Researcher: The target is the uncharacterized lipoprotein YybP from Bacillus subtilis: CGMLDQVNDGLNYTSEAAGYVEKVKTFAEEAPELAEKAVNDTEAKEKLEAQLESIQKAAADFNELTPPDAAAEIHRTIQEHNETLQKSAEDVLKQAEEGKVSLKELEQSDLVQNAKQITDVMGQIEKLGE

The starting antibody Fv, numbered sequentially along each chain, is: VH: EVQLVQSGAEVKKPGASVKVSCKASGYNFIIRKIHWVRQAPGQGLEWIGYIFPLDGDTTYRRKFQGRVTMTADTSTSTVYMELSSLRSEDTAVYYCAREAIDESPRDSLDYWGQGTLVTVSS VL: DVQVTQSPSSLSASVGDRVTITCRSSQSVRDYFGYNSLSWYLHKPGKAPQLLIYEASNRASGVPDRFSGSGSGTDFTLTISSLQPEDFATYYCQQSRSYPWTFGQGTKVEIK

A model of the two together, with the target as the first chain:
């Protein structure tokens, strides 16, 4: 790897990480309303399930990134929260398939709380490009 | 210092299109959403939509869907808003504004361009 | 859509006066994280809008102490404790809880 490869890797990582954090933010902002509607709205239930599957895949894809040295701690922090996020998303998916998901149950899960912690690092990710 | 510098005033006829530019500097352009807000004479502020330069994602207020297109050029750190099929009620000052992304201020518009007057008259 | 409505639409005041502007949203603007997604902006003719308050009650950087915000859920207030000459402007509240983002109709604060 040359100097240009390391610079490109850092810019690519920053873009990938920011994209992931934005997906997590969007999920956290939209999922509670979808869960509330899903009790009586099949379309909302299907959208919620799709978002849960999407966020699980996005988390897995993020975990496979190789961070530059400057981002190693941020990456590790997100990976730790991703483990909880993926497990909680799997559990909520199972409950949704059984017709049990509700806003109250989503609020009580670790899912949205871990999503918040992931979104809080966006400012740190911005500083990586500096 | 964060700056958003917009293109100059435009005079257009009904049915034409206008493309307003917003050049950003002083921050990481690609990871901050840019919103467009307009103010018609004697009216309040009206949100039009946003673009996320990172991936080109856009969301538009329904009344503009089909007439507005937002694009970003990362090589020049510039966002464009094009509004087509202009009508006299589209006469307004158009602003670009940057979305905050950290813990504070979150989900607000922390820096604004100087505004671009678009006048639509026959 | 979430609608936000300001009161009053305009007011006349003198330098030194206490000014209160209210903003009511048609739905709660509290997000799941507990933040009230409501901001206040100041706008003078010929100038760009300026962020004053975010998350209902936090002053933006560089905004004087005389500006304060309060409220939660659906009912919000902007207070200017002692009006200064530079404060004569139009004030807007704006919700960012859901798209489309929406602004109140504005409150014009004029010299009496």
């Amino acid at each position: 790897c040359g100097m240009l490869d390391q610079v490109n890797d850092g810019l690519n990582y920053t873009s990938e990480a920011a994209g992931y954090v934005e997906k997590v933010k969007t999920f956290a902002e939209e999922a509670p309303e979808l869960a509330e509607k899903a009790v009586n709205d099949t379309e909302a239930k299907e959208k919620l399930e799709a978002q849960l599957e999407s966020i699980q895949k996005a988390a897995a894809d993020f975990n496979e990134l190789t961070p530059p040295d400057a981002a190693a701690e941020i990456h590790r922090t997100i990976q730790e929260h991703n483990e909880t996020l993926q497990k909680s998303a799997e559990d909520v998916l199972k409950q949704a398939e059984e017709g049990k998901v509700s806003l109250k149950e989503l609020e009580q899960s670790d899912l949205v709380q871990n999503a918040k912690q992931i979104t809080d690092v966006m400012g740190q990710i911005e500083k990586l490009g500096e | 210092e964060v700056q958003l510098v917009q293109s100059g005033a435009e005079v257009k006829k009904p049915g034409a299109s206008v493309k307003v530019s917003c050049k950003a500097s002083g921050y990481n352009f690609i990871i901050r959403k840019i919103h467009w807000v307009r103010q018609a004479p004697g009216q309040g502020l009206e949100w039009i939509g946003y673009i996320f330069p990172l991936d080109g994602d856009t969301t538009y207020r329904r009344k503009f869907q089909g007439r507005v297109t937002m694009t970003a050029d990362t090589s020049t750190s510039t966002v464009y808003m094009e509004l087509s099929s202009l009508r006299s009620e589209d006469t307004a000052v158009y602003y670009c504004a940057r979305e905050a992304i950290d813990e504070s201020p979150r989900d607000s518009l922390d820096y604004w361009g100087q505004g671009t007057l678009v006048t639509v008259s026959s | 859509d979430v609608q936000v409505t300001q009161s009053p639409s305009s007011l006349s005041a003198s330098v030194g006066d206490r000014v209160t502007i209210t903003c009511r949203s048609s739905q709660s603007v509290r997000d799941y994280f507990g933040y009230n997604s409501l901001s206040w902006y100041l706008h003078k003719p010929g100038k760009a809008p300026q962020l004053l308050i975010y998350e209902a009650s936090n002053r933006a950087s560089g905004v004087p102490d005389r500006f304060s915000g309060s409220g939660s859920g659906t009912d919000f207030t902007l207070t200017i404790s002692s009006l200064q000459p530079e404060d004569f402007a139009t004030y807007y509240c704006q919700q960012s809880r859901s798209y489309p983002w929406t602004f109140g109709q504005g409150t014009k604060v004029e010299i009496k």

Modeller: All structures and outcomes here are computed predictions, with no binding measurements behind them.

Researcher: What does heavy-chain p.Asn28Arg, in CDR-H1, do to predicted affinity?

Modeller: Reduces it. Asn28 rests against target Glu126, whereas arginine reaches target Thr14 and hydrogen-bonds to Ser15 and the Leu11 backbone. Heavy-chain Leu54 also shifts from target Ser15 and Ala18 to Gly19, so the new bonds may not repay the disturbed packing. The starting sequence remains the working design.

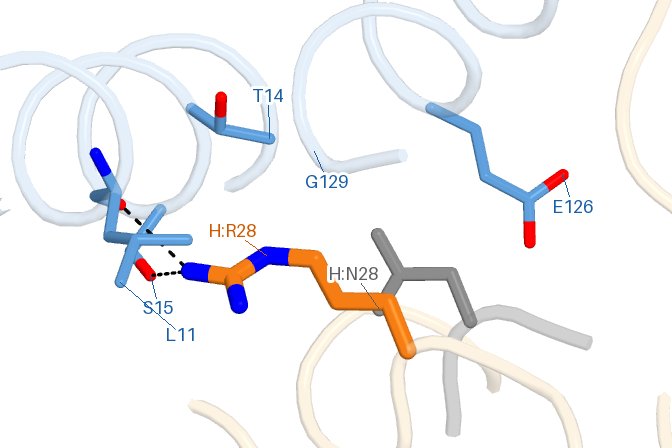
Heavy-chain p.Asn28Arg, with the old side chain gray, the new one orange, and target Leu11, Thr14, Ser15 and Glu126 blue. Only one of the repeated predictions is pictured each time, with dashes for its possible hydrogen bonds; a bond that most other predictions lack is treated as absent in the text.

Researcher: Up, down or flat: modelled binding after heavy-chain p.Phe52Tyr, in CDR-H2?

Modeller: Far down. Phe52 lies against target Glu22, and the mutant has no reliable docking arrangement. The added hydroxyl may be hard to accommodate there, though that is only an inference.

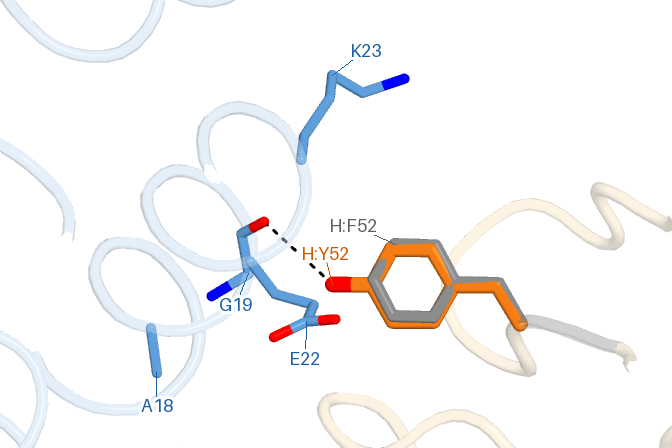
Heavy-chain p.Phe52Tyr near target Ala18, Gly19, Glu22 and Lys23, with the old binder overlaid on the new pose.

Researcher: Good or bad for predicted binding: heavy-chain p.Arg32His, in CDR-H1?

Modeller: Bad. Arg32 forms a salt bridge with target Glu126. Histidine, shorter and mostly neutral, touches and hydrogen-bonds to it instead. Heavy-chain Arg98 takes over the bridge, but heavy-chain Asn28 and Ile101 lose contact with Glu126, suggesting incomplete compensation.

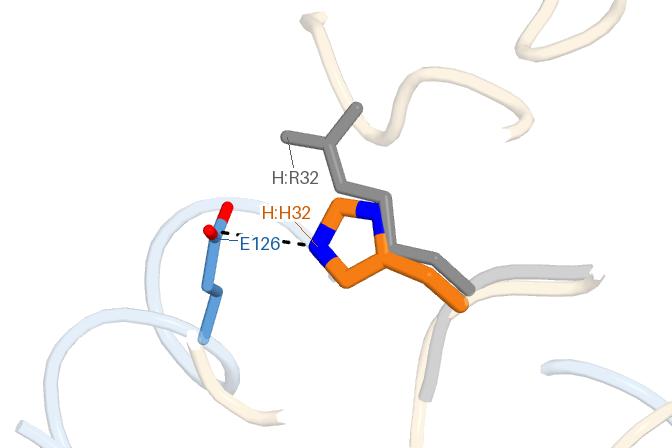
Heavy-chain p.Arg32His beside target Glu126.

Researcher: Would heavy-chain p.Arg106Tyr, in CDR-H3, be a gain or a loss for binding?

Modeller: A predicted loss. Arginine's salt bridge with target Asp120 gives way to hydrogen bonds with Lys116, Thr119 and Asp120, plus packing against Lys116. Heavy-chain contacts with target Ala18 and Glu126 also slip. The neutral bonds apparently cannot cover those losses.

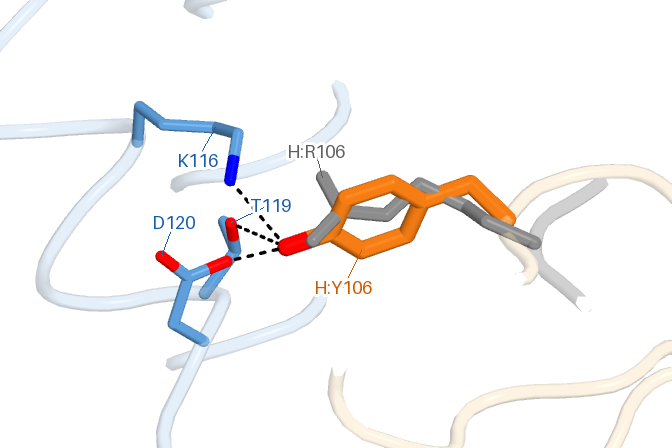
Heavy-chain p.Arg106Tyr with target Lys116, Thr119 and Asp120.

Researcher: How does heavy-chain p.Lys33Tyr, in CDR-H1, affect expected affinity?

Modeller: It reduces it sharply. Lys33 pairs with the negative charge of target Glu22, and with tyrosine the antibody cannot be placed confidently. Replacing a flexible cation with a bulky neutral ring probably removes an important anchor.

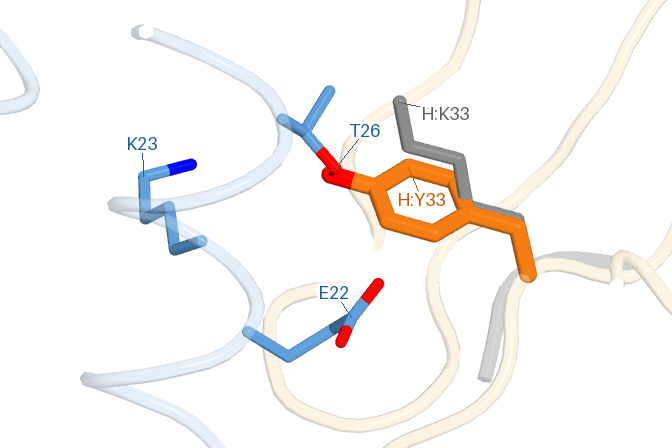
Heavy-chain p.Lys33Tyr near target Glu22, Lys23 and Thr26, with the old binder overlaid on the new pose.

Researcher: Which way does computed binding move after heavy-chain p.Arg32Asn?

Modeller: Steeply down, with no dependable bound structure. Asparagine is uncharged and probably too short to stand in for arginine at target Glu126. Together with the histidine mutant, this suggests that the position needs reach and positive charge.

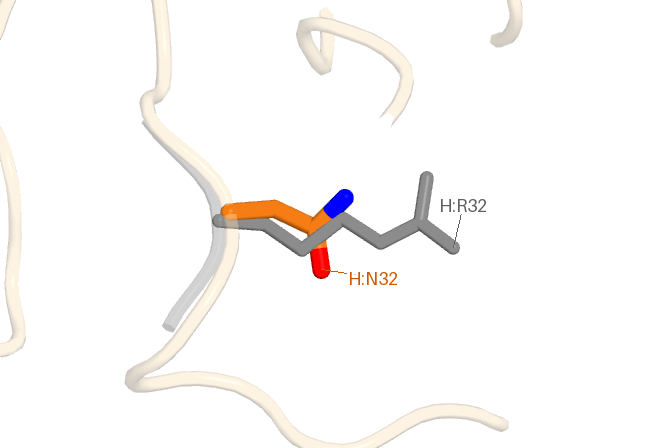
Heavy-chain p.Arg32Asn, with the old binder overlaid on the new pose and no target residue close enough to draw.

Researcher: Is light-chain p.Tyr32Lys, in CDR-L1, good or bad for binding?

Modeller: Very bad, by prediction. The tyrosine ring sits against target Pro32, while the lysine mutant finds no convincing placement. Proline offers a nonpolar surface, which plausibly suits an aromatic ring better than a charged side chain.

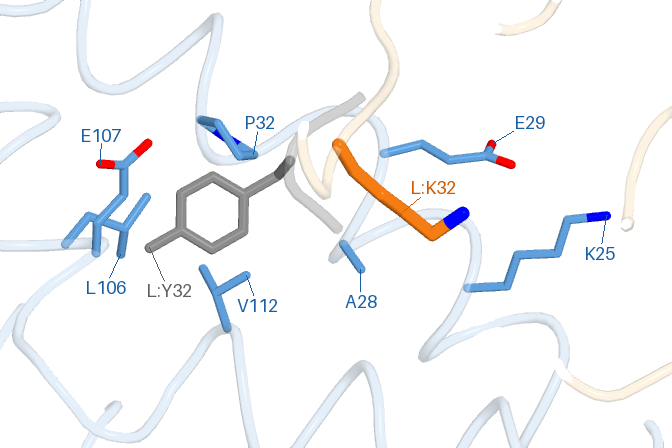
Light-chain p.Tyr32Lys with target Ala28, Glu29, Pro32, Leu106 and Val112.

Researcher: A gain or a loss for modelled binding: heavy-chain p.Leu54Thr, in CDR-H2?

Modeller: A loss. Leucine covers target Ser15 and Ala18, but the smaller, more polar threonine keeps only Ser15. Heavy-chain Asn28 and Ile101 also come away from target Glu126. Reduced nonpolar coverage may outweigh the contacts gained elsewhere.

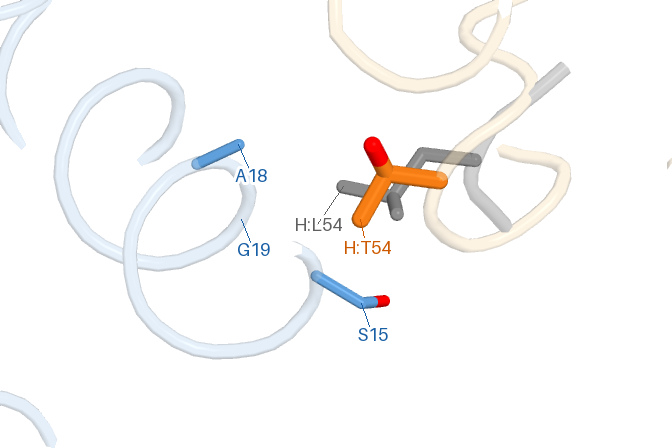
Heavy-chain p.Leu54Thr with target Ser15, Ala18 and Gly19.

Researcher: What happens to predicted affinity with heavy-chain p.Ile31His, in CDR-H1?

Modeller: It falls a long way. Ile31 touches both target Ala18 and Glu126, linking helical stretches far apart in sequence. The mutant's pose is too uncertain to interpret, but a flat, polar ring may fit poorly where a branched hydrocarbon sits.

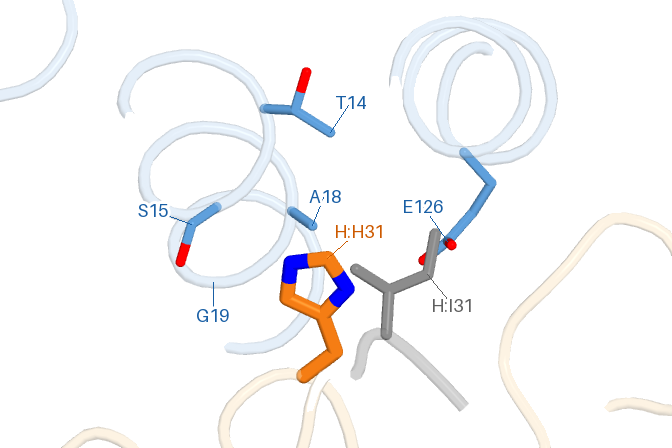
Heavy-chain p.Ile31His with target Thr14, Ser15, Ala18 and Glu126.

Researcher: Up, down or flat: expected binding after heavy-chain p.Asp107Glu, in CDR-H3?

Modeller: About flat. Either acid forms a salt bridge with target Lys25 while sitting near the like charge of Glu29. Glutamate adds packing against Lys25, as does heavy-chain Pro105, but heavy-chain Arg106 ends up near the positive target Lys116. These effects may cancel, and the working design is still the starting sequence.

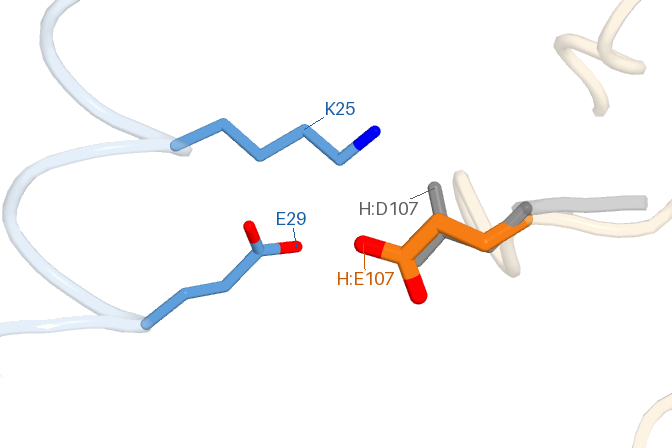
Heavy-chain p.Asp107Glu with target Lys25 and Glu29.

Researcher: Good or bad for computed binding: light-chain p.Tyr32Trp?

Modeller: Good, and it enters the working design. Tyrosine contacts only target Pro32, whereas tryptophan spreads across Phe27, Ala28, Pro32, Leu106, Leu111 and Val112. Neighbouring light-chain Phe33 also gains target Thr119. The larger ring seems to fill a hydrophobic patch, which would also explain why lysine fares badly here.

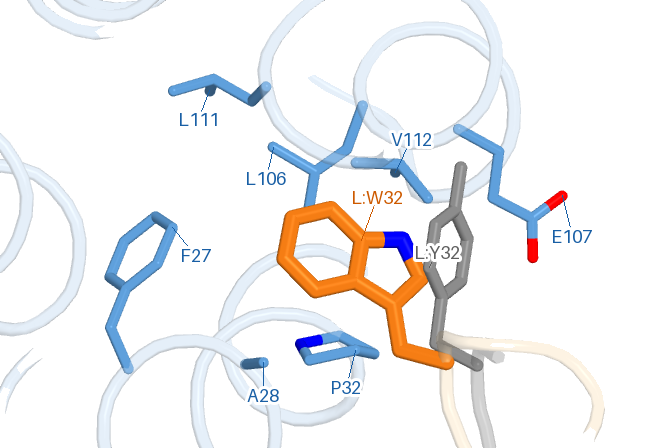
Light-chain p.Tyr32Trp with target Phe27, Ala28, Pro32, Leu106, Leu111 and Val112.

Researcher: Would adding heavy-chain p.Ile30Lys, in CDR-H1, be a gain or a loss?

Modeller: A gain in predicted binding, and it is carried forward. Isoleucine only grazes target Ser15, while lysine hydrogen-bonds to it. Light-chain Phe33 also picks up contact with target Val112. A polar side chain may suit this edge of the interface better than a hydrophobic one.

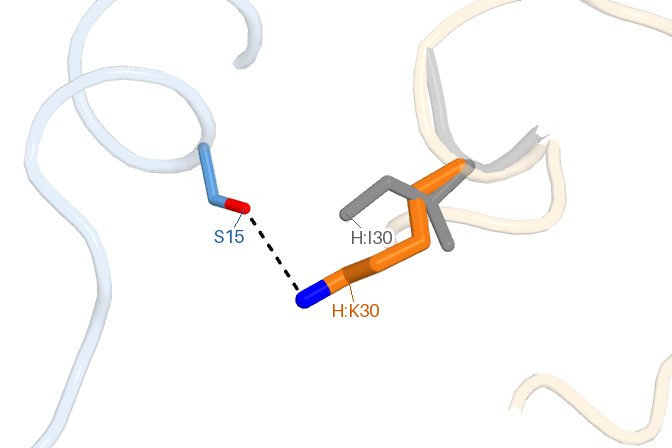
Heavy-chain p.Ile30Lys beside target Ser15.

Researcher: What does heavy-chain p.Glu103Tyr, in CDR-H3, do to modelled affinity?

Modeller: Raises it slightly, so it joins the working design. Glu103 has no consistent target contact by this stage, and tyrosine merely brushes target Asp120, so the contacts explain little. In the starting design Glu103 lies near Asp120, making relief of charge repulsion one possibility.

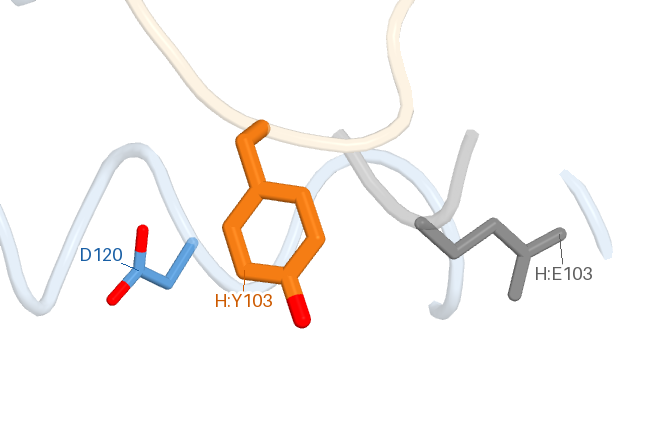
Heavy-chain p.Glu103Tyr near target Asp120, with the old binder overlaid on the new pose.

Researcher: Is predicted binding up, down or flat after heavy-chain p.Lys30Ser?

Modeller: Roughly flat, so lysine stays. In the current working design it only skims target Ser15, and serine does the same. New contacts from heavy-chain Asp102 to target Met122 and Gly123 bring no clear benefit. The earlier gain may therefore owe more to replacing isoleucine with something polar than to lysine's charge or hydrogen bond.

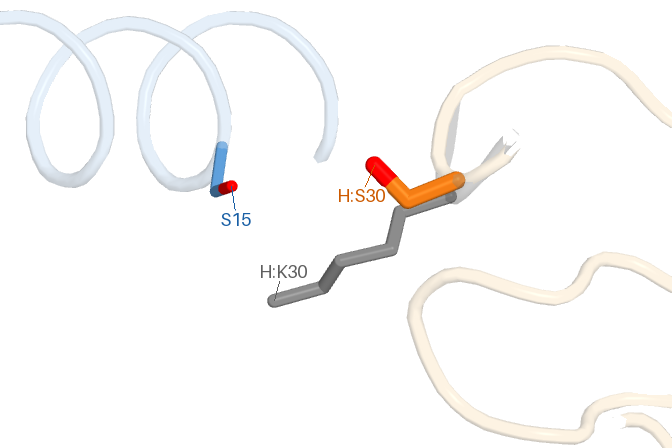
Heavy-chain p.Lys30Ser beside target Ser15.

Researcher: Good or bad for expected binding: light-chain p.Phe33Trp, in CDR-L1?

Modeller: Bad, so phenylalanine stays. Both rings lie against target Ala28, Ala115, Lys116 and Thr119. Tryptophan adds a hydrogen bond to the target Val112 backbone, and heavy-chain Tyr103 gains one to target Lys127. These contacts do not account for the decline, though the bigger ring might strain the fit.

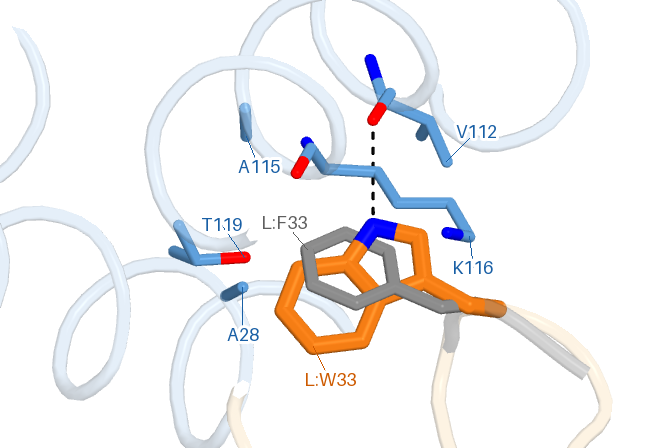
Light-chain p.Phe33Trp with target Ala28, Val112, Ala115, Lys116 and Thr119.

Researcher: Which design comes out best overall?

Modeller: The one combining light-chain p.Tyr32Trp with heavy-chain p.Ile30Lys and p.Glu103Tyr. It is predicted to be far better than the start, with moderate confidence in its interface. Its sequence is: VH: EVQLVQSGAEVKKPGASVKVSCKASGYNFKIRKIHWVRQAPGQGLEWIGYIFPLDGDTTYRRKFQGRVTMTADTSTSTVYMELSSLRSEDTAVYYCAREAIDYSPRDSLDYWGQGTLVTVSS VL: DVQVTQSPSSLSASVGDRVTITCRSSQSVRDWFGYNSLSWYLHKPGKAPQLLIYEASNRASGVPDRFSGSGSGTDFTLTISSLQPEDFATYYCQQSRSYPWTFGQGTKVEIK

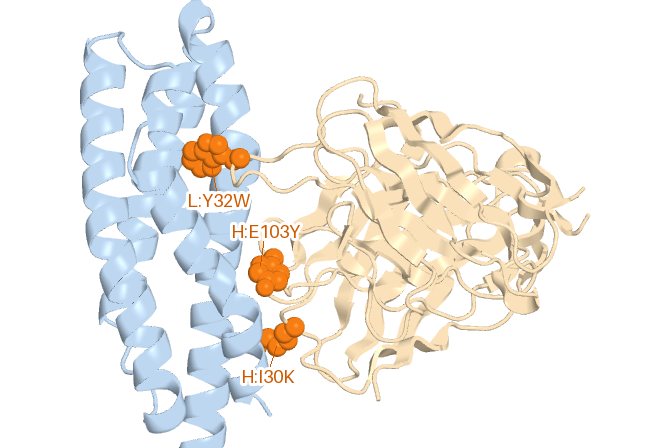
The whole final complex, with the target pale blue, the binder pale orange and the mutated side chains as orange spheres.

Researcher: What does this target want from a binder?

Modeller: The predictions favor a large aromatic at light-chain position 32, covering the hydrophobic patch around target Phe27, Pro32, Leu106 and Val112. Beside it, light-chain Phe33 is preferred to tryptophan, and light-chain Tyr35 hydrogen-bonds to target Lys116.

They also favor complementary charges: heavy-chain Arg32 for target Glu126, heavy-chain Lys33 for target Glu22, and acids at heavy-chain positions 99 and 107 for target Lys25. Heavy-chain Arg106 is preferred to tyrosine, although its salt bridge does not persist in the final interface. Heavy-chain Ile31, Phe52, Leu54 and Ile101 supply nonpolar packing. At the margins, heavy-chain position 30 does well with lysine or serine, and 103 slightly prefers tyrosine to glutamate.

The changes to avoid, on these predictions, are neutralizing the salt-bridging cations, making the packing residues more polar, and putting arginine at heavy-chain position 28. Extra hydrogen bonds alone are a poor guide, since several mutants gain them and still fare worse.